# Changing a minibinder against Hfq, variant by variant

The target was the RNA-binding protein Hfq.

Target sequence: MSAEKKQNLQDTFLNSVRKSKTPLTIFLVNGVKLQGVVSWFDNFCVLLRRDGQSQLVYKHAISTIMPAQPVQLYEPSADADD

Starting binder sequence: SEIERLLEEADELVEEIEELLKNNADKLTEEERSELNWIIIIYRFMKEEFKKDPDLLKEFIEESKETLKEILN

This is the structural model for those sequences.
Amino acid sequence: MSAEKKQNLQDTFLNSVRKSKTPLTIFLVNGVKLQGVVSWFDNFCVLLRRDGQSQLVYKHAISTIMPAQPVQLYEPSADADD
Amino acid sequence: SEIERLLEEADELVEEIEELLKNNADKLTEEERSELNWIIIIYRFMKEEFKKDPDLLKEFIEESKETLKEILN
């Protein structure tokens, strides 16, 4: 009955971009646009870091996430695929 | 091919989720809307990776269907 341990692609995604230090653009539902690298997250929030500054973003406030620049980077983020 | 079939399945699932959010947002809690929106975020960000990794794509489809089923119940 402890079957709440299902896979969570959100965590997989956030861990992947955090570990690879993928620069992101995060669009918020209120029209704000943020840029940075994910440095930490939990069930409710994502912490973005850019130039030594950190911004805490609530997950439910996020509308879209895109790479900050158009990269087909598997080189630095080919962290598992071989 | 298998990857093409899986991508069609994922496209359809994501479209269904997009329509649900567009047409039925008032019937969803904020957490449910966020969970569904995150499926769309992940798919759009990782679609190119899914094209190269059928196992990851299958995992995405399975998890997304489970989330949708839980919300619609």

All structures and effects on binding described here were computed, not measured.

## Variant 1

In the binder's second helix, Ile41 was changed to Val, Phe45 to Ile and Met46 to Tyr. Ile41 had touched target Thr64 and Ile65, Met46 target Phe13, and Phe45 a hydrophobic target patch of Phe13, Val17, Leu24, Ile65, Met66 and Pro67.

The modelled interface deteriorated, so the starting design remained the running best. Tyr46 hydrogen-bonded to the backbone of target Phe13, but Ile45 reached only target Phe13, Pro67 and Val71, Val41 lost target Thor64, and the binder shifted. The lost packing probably outweighed the new bond.

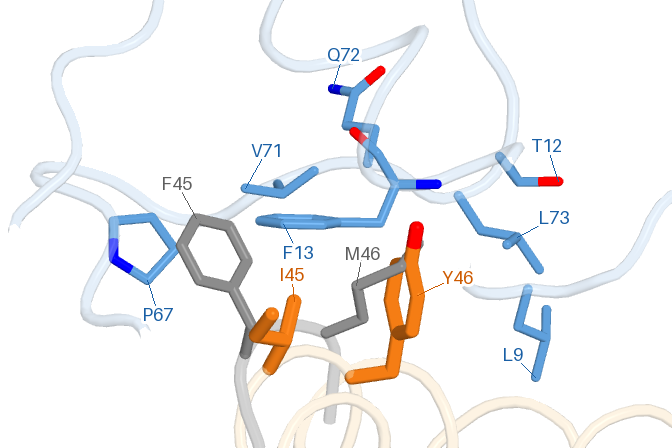
Phe45 to Ile and Met46 to Tyr, with old side chains gray, new ones orange, and target residues, including Phe13, Pro67 and Leu73, blue. Here and below, any dashes link polar atoms that lie close in one sampled model; the text counts only contacts that most of the models share.

## Variant 2

This variant changed Glu30 to Lys, Trp38 to Ser and Ile42 to Thr. Glu30 had grazed target His60. Trp38 had lain against target Gln10, Phe13, Leu14, Lys59, Ile62 and Ile65, hydrogen-bonding to the Lys59 backbone, while Ile42 had met target Leu9, Gln10 and Phe13.

Predicted binding was far weaker, and the changes were dropped. The binder could no longer be placed reliably, plausibly because small polar side chains could not replace the buried hydrophobic ones.

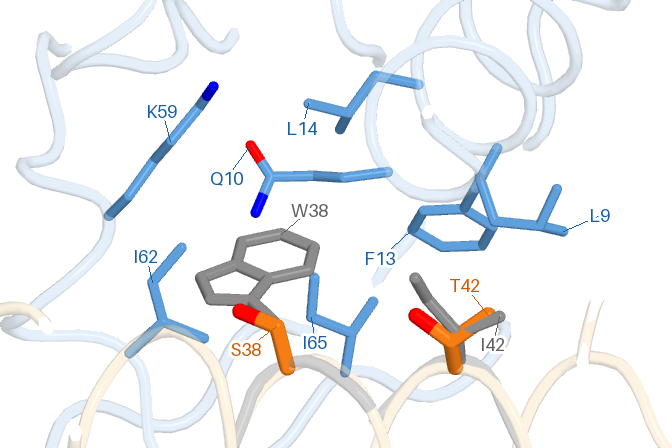
Trp38 to Ser and Ile42 to Thr, laid onto the earlier pose, with target Gln10, Phe13 and Lys59.

## Variant 3

Next came Trp38 to Ile, Met46 to Ile and Phe60 to Thr. Trp38 had occupied its site between target Phe13 and Lys59, Met46 had touched target Phe13, and Phe60, in the third helix, had brushed target Leu9.

A large predicted loss ruled the variant out. No dependable complex emerged. Isoleucine is hydrophobic but lacks tryptophan's broad ring and hydrogen-bond donor, a likely cost, although the other changes may have contributed.

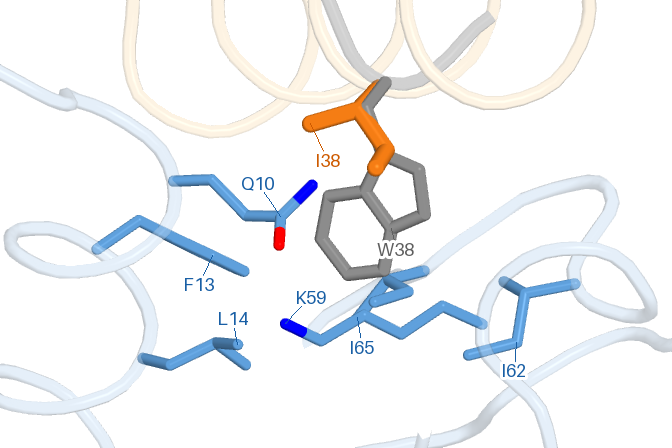
Trp38 to Ile, laid onto the earlier pose, with target Phe13, Lys59 and Ile65.

## Variant 4

The changes were Glu30 to Arg, Asp53 to Gly and Glu63 to Asp. Glu30 had skimmed target His60, and Asp53, in a loop, had no lasting partner. Glu63, in the third helix, had rested on target Asn8 and Leu9 and hydrogen-bonded to their backbone.

Predicted affinity decreased sharply, and the running best stood. The binder's position became uncertain. Aspartate keeps the charge but is one carbon shorter, so it may not have reached that backbone.

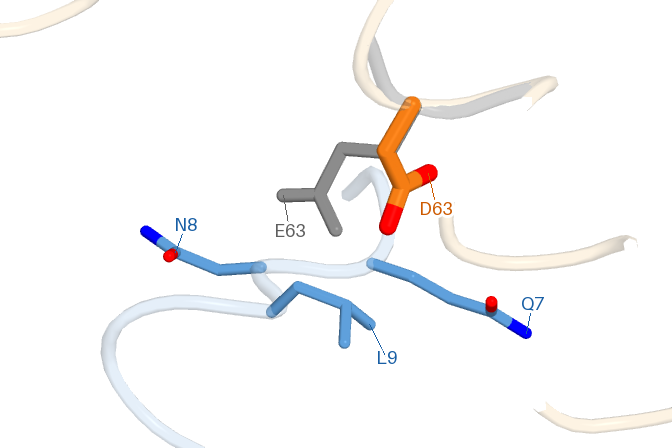
Glu63 to Asp, laid onto the earlier pose, with target Gln7, Asn8 and Leu9.

## Variant 5

Binder Ile42, which had touched target Leu9, Gln10 and Phe13, was changed to Leu.

The modelled interaction got weaker, so Ile42 stayed. Leucine kept the same partners, yet binder Phe45 lost target Leu24 and binder Glu63 lost its packing against target Asn8. Moving the side chain's branch point apparently disturbed the fit elsewhere.

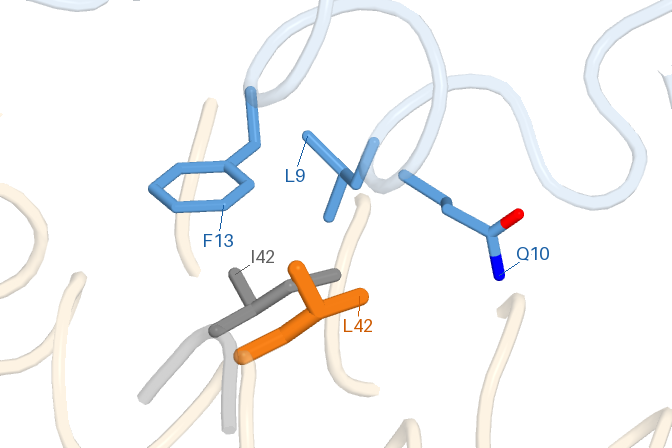
Ile42 to Leu beside target Leu9, Gln10 and Phe13.

## Variant 6

The only change was Ile41 to Leu. The isoleucine had lain on the target strand at Thr64 and Ile65.

The modelled interface deteriorated severely, and leucine was rejected. The binder found no convincing placement. Since these residues match in size and are both hydrophobic, leucine's shape probably fitted poorly against the strand.

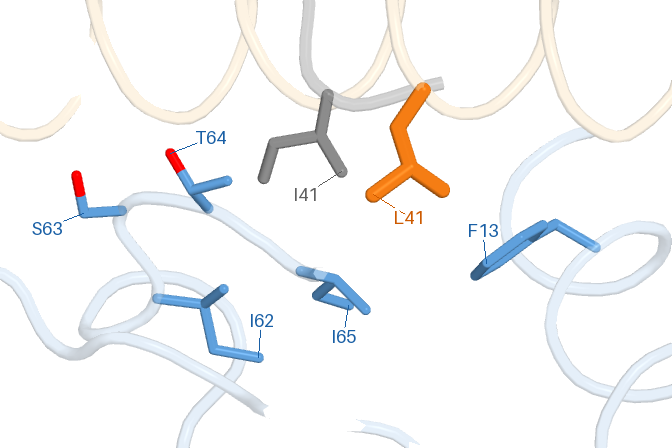
Ile41 to Leu near target Ile62, Thr64 and Ile65.

## Variant 7

This variant combined Ser34 to Asn, Asp53 to Asn and Glu66 to Asp. Ser34 had sat against target His60, Asp53 had no stable contact, and Glu66 had just reached target Lys6.

The predicted loss was large, and nothing was kept. Asn34 only grazed target Lys59 and His60, while Asn53 and Asp66 had no steady partners. Position 34 may suit a small residue, though it was not tested alone.

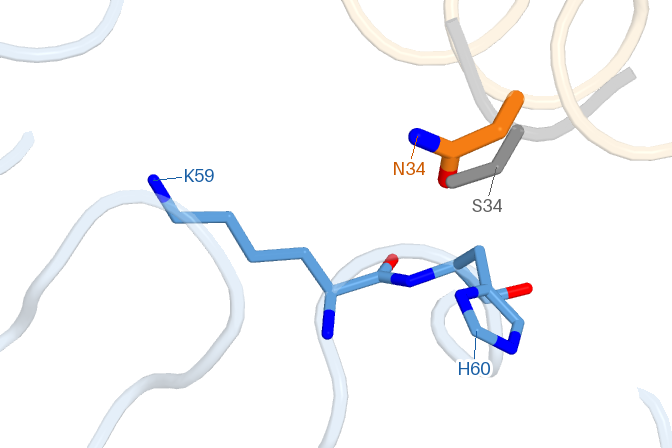
Ser34 to Asn beside target Lys59 and His60.

## Variant 8

Binder Asn37 was changed to Leu. It had hydrogen-bonded to the backbone of target Ile62 and Ser63.

Predicted binding became much weaker, leaving the running best in place. No reliable bound arrangement was found. Leucine is similar in size, but its side chain cannot form hydrogen bonds, so it probably left polar target backbone unsatisfied.

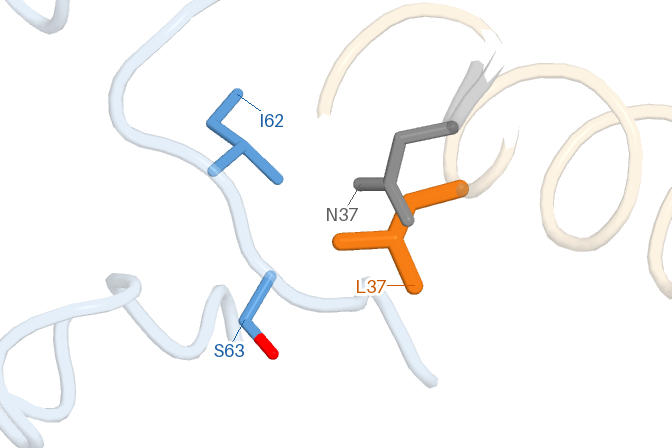
Asn37 to Leu beside target Ile62 and Ser63.

## Variant 9

Asp53 to Asn was tried alone. This binder loop residue had made no sustained contact with the target.

Predicted affinity increased, and the variant became the running best. Asn53 had no steady partner either, so contacts do not explain the gain. The result suggests that the loss in variant 7 involved its other changes.

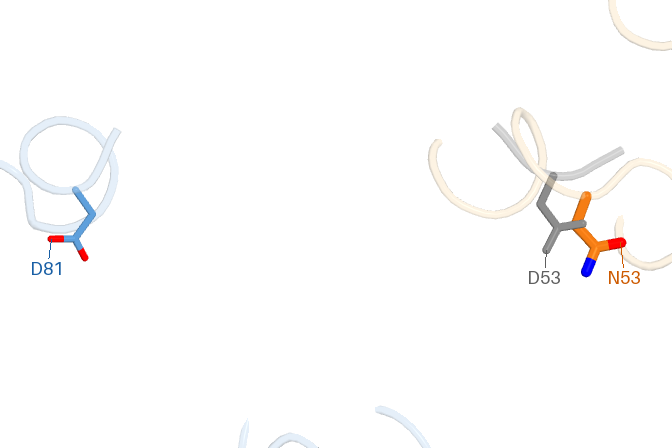
Asp53 to Asn, shown with target Asp81.

## Variant 10

With Asn53 in place, the binder received Glu30 to Ile, Met46 to Phe and Glu49 to Gln. In the running best, Glu30 hydrogen-bonded to target His60, Met46 touched target Phe13, and Glu49 had no regular partner.

The modelled interaction got much weaker, and the variant was discarded. Phe46 spread over target Leu9, Thr12, Phe13 and Leu73, and Gln49 met target Leu73. However, Ile30 touched target His60 without the hydrogen bond, and binder Phe45 lost target Val17, Leu24 and Met66. These losses may have dominated.

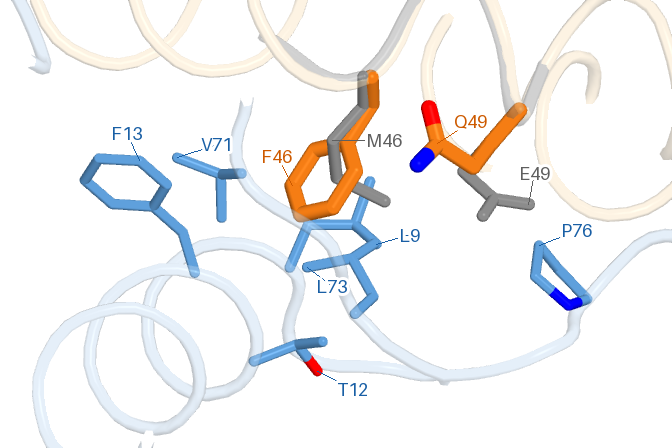
Met46 to Phe and Glu49 to Gln, with the old binder laid onto the new pose, near target Phe13 and Leu73.

## Variant 11

Here the changes were Asn37 to Lys, Glu59 to His and Glu63 to Asp. Asn37 had bonded to the target backbone at Ile62 and Ser63, and Glu63 to that of target Leu9. Glu59 had lightly touched target Gln7 and Leu9.

Predicted affinity decreased steeply, so none was carried forward. The complex was poorly defined, perhaps because backbone bonds were disturbed at two separate sites.

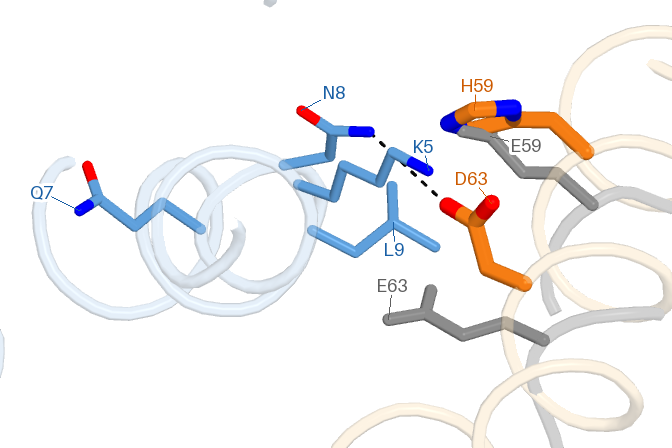
Glu63 to Asp and Glu59 to His near target Gln7, Asn8 and Leu9.

## Variant 12

Ile41 to Ser, Phe45 to Val and Phe60 to Tyr came together. Ile41 had touched target Ile65, Phe45 its hydrophobic patch, and Phe60 target Leu9.

Predicted binding was weaker, and the running best held. Ser41 hydrogen-bonded to the backbone of target Ile65, Val45 kept part of the patch, and Tyr60 stayed on target Leu9. Lost packing at target His60 and the lost bond from binder Asn37 to target Ile62 may explain the decline.

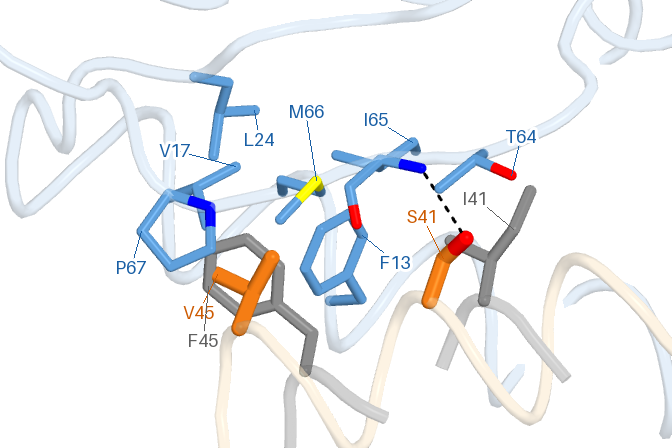
Phe45 to Val and Ile41 to Ser near target Phe13, Ile65 and Pro67.

## Variant 13

This variant carried Trp38 to Thr, Phe60 to Met and Glu63 to Leu. Trp38 had filled its site by target Lys59, Phe60 had touched target Leu9, and Glu63 had bonded to that leucine's backbone.

The result was a large predicted loss, and the changes were abandoned. The binder had no trustworthy position, probably reflecting the removal of both the tryptophan ring and the glutamate's hydrogen bond.

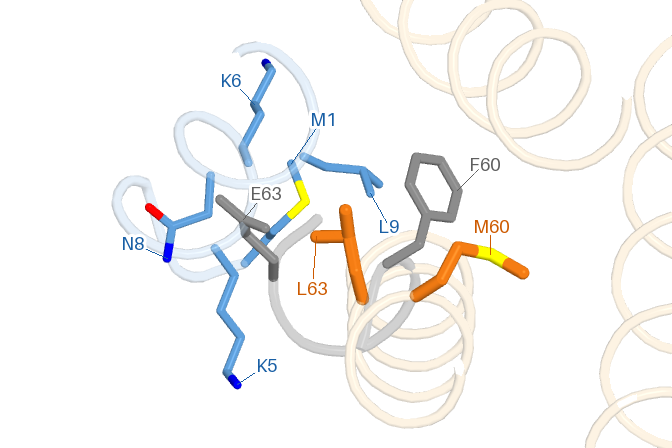
Glu63 to Leu and Phe60 to Met near target Lys6, Asn8 and Leu9.

## Variant 14

The binder was given Glu18 to Lys, Asn37 to Arg and Ile42 to Leu. Glu18, in the first helix, had no persistent contact. Asn37 had bonded to target Ile62 and Ser63, and Ile42 had touched target Leu9, Gln10 and Phe13.

The modelled interface deteriorated greatly, and the variant was set aside. Lys18 stayed free, and Arg37 lay against target Val29 and Ser63 without the backbone bonds. Leu42 kept its partners, but binder Phe45 and Met46 lost packing. The resemblance to variant 5 makes Leu42 a suspect.

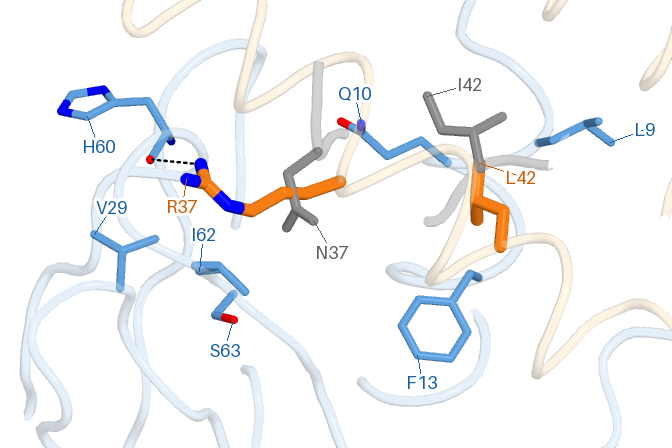
Ile42 to Leu and Asn37 to Arg near target Phe13, Val29 and Ser63.

## Variant 15

Met46 to Phe was paired with Glu59 to Gln. Met46 had rested on target Phe13, while Glu59 had only brushed target Gln7 and Leu9.

The modelled interface improved, and both changes joined the running best. Phe46 touched target Phe13 and Leu73. Gln59 met target Lys6 and Leu9 and hydrogen-bonded to the backbone of target Gln7. The larger ring, the neutral amide or both probably helped, even though binder Phe45 lost target Val17 and Leu24.

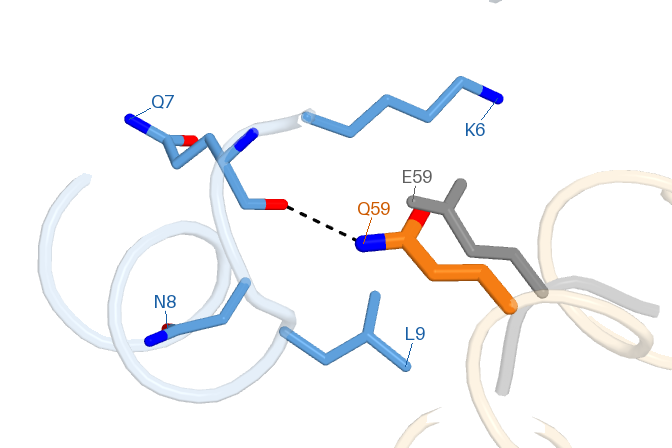
Glu59 to Gln beside target Lys6, Gln7 and Leu9.

## Variant 16

The changes were Asn37 to Phe and Glu63 to Ser. The old residues had hydrogen-bonded to the target backbone, the first at Ile62 and Ser63 and the second at Leu9.

Predicted binding was far weaker, and neither was kept. No clear binding mode remained. Phenylalanine has no polar side-chain group, and serine was probably too short to replace glutamate.

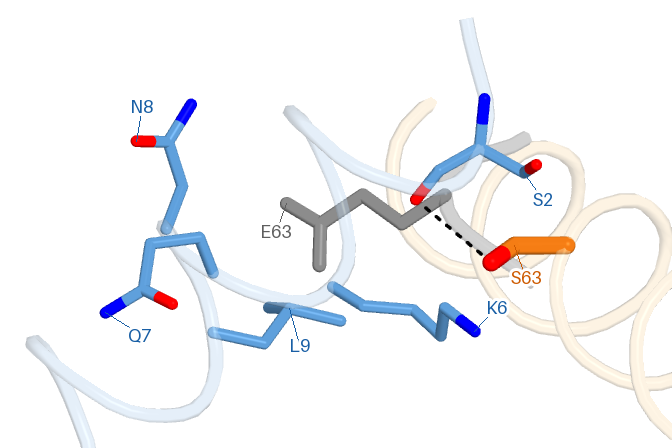
Glu63 to Ser near target Gln7, Asn8 and Leu9.

## Variant 17

This variant changed Asn37 to Arg, Phe45 to Ala and Glu49 to Gln. Asn37 had held its backbone bonds, and Phe45 had touched target Phe13, Pro67 and Val71. Glu49 had lain on target Leu73, near the likewise negative target Glu75.

The modelled interaction got stronger, making this the running best. Arg37 lay along target Val29 and Ser63, Ala45 touched only target Phe13, and Gln49 hydrogen-bonded to the backbone of target Val71. That bond and relief of charge repulsion may have offset the lost ring. Arg37 and Gln49 had each appeared in a large predicted loss, so their value seemed to depend on the accompanying residues.

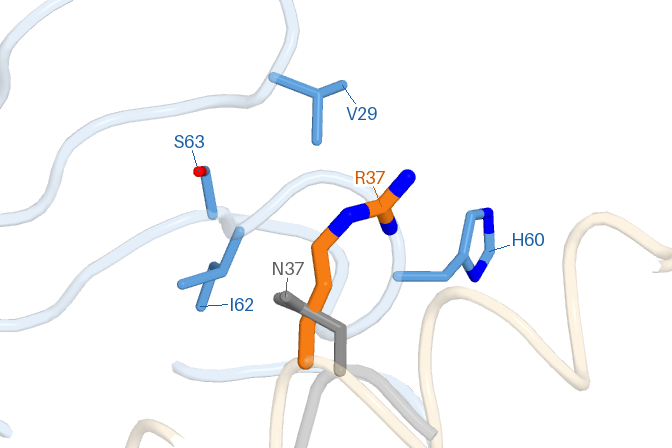
Asn37 to Arg near target Val29, His60, Ile62 and Ser63.

## Variant 18

Ser34 to Ala was combined with Phe60 to Leu. The old residues had touched target His60 and Leu9, respectively.

Predicted affinity was essentially unchanged, and the running best was retained. Both new residues kept those partners, while contacts elsewhere were gained and lost. Neither the serine hydroxyl nor the aromatic ring appeared essential.

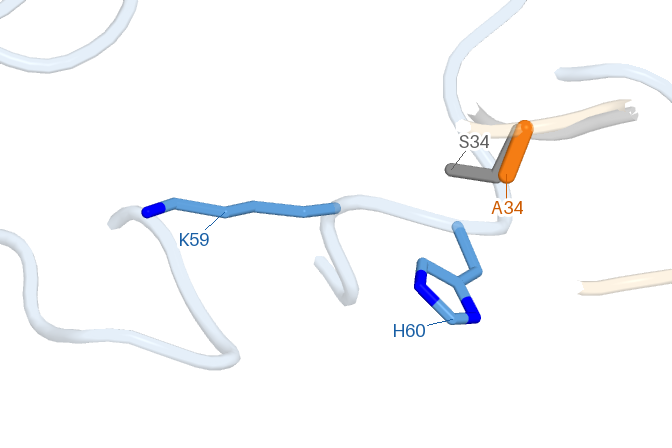
Ser34 to Ala beside target Lys59 and His60.

## Variant 19

The binder received Glu8 to Arg, Asp11 to Glu and Ala45 to Val. Glu8 and Asp11, in the first helix, had no lasting target contacts, and Ala45 had touched target Phe13.

A predicted gain followed, and all three were kept. Val45 reached target Pro67 as well as Phe13, although binder Trp38 lost target Phe13. Valine's added bulk is a plausible cause, but indirect effects of Arg8 and Glu11, still without steady contacts, cannot be excluded.

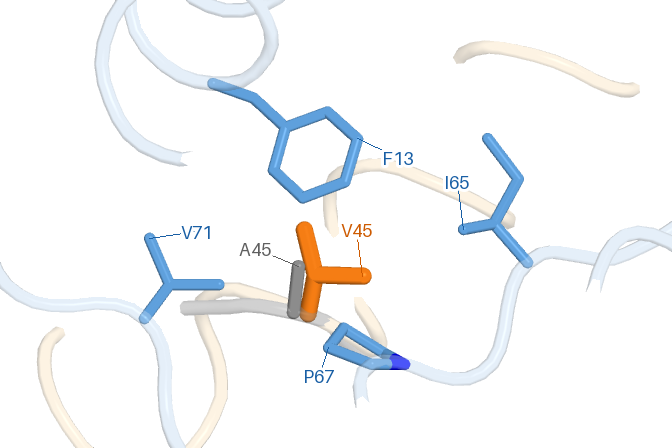
Ala45 to Val near target Phe13, Ile65, Pro67 and Val71.

## The final design

Variant 19 was the best overall, with a confidently modelled interface and far stronger predicted binding than the start. It carried Glu8 to Arg, Asp11 to Glu, Asn37 to Arg, Phe45 to Val, Met46 to Phe, Glu49 to Gln, Asp53 to Asn and Glu59 to Gln.

Final binder sequence: SEIERLLREAEELVEEIEELLKNNADKLTEEERSELRWIIIIYRVFKEQFKKNPDLLKQFIEESKETLKEILN

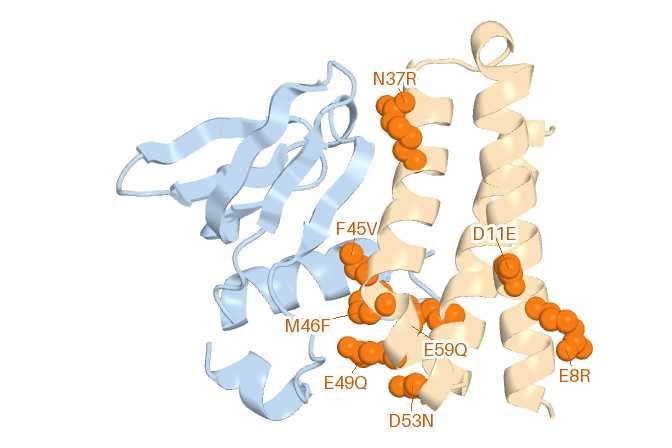
The final complex, with the target pale blue, the binder pale orange, and side chains that differ from the start as orange spheres.

## What Hfq wants from a binder

The predictions favor a hydrophobic face on the binder's second helix, covering target Leu9, Phe13, Ile65, Pro67 and Leu73. It is built from Trp38, Ile41 and Ile42, extended by a compact Val45 and an aromatic Phe46. A smaller residue at 45 accompanied gains only alongside Arg37, Phe46 and Gln49. In the third helix, Leu56 and a hydrophobic residue at 60 add cover for target Leu9.

Around this face, the predictions favor polar side chains that can reach the target's backbone. In the final model, binder Arg37 bonded to target His60 and Ile62, Gln49 to target Val71, Gln59 to target Gln7, and Glu63 to target Leu9. They also favor a small residue at binder position 34 and, for unclear reasons, Asn at 53.

The clearest changes to avoid are leucine at binder positions 37, 41 or 42, each of which caused a predicted loss alone. Replacing Trp38 or Glu63 also looks risky: neither was changed in isolation, but every variant lacking either had far weaker predicted binding.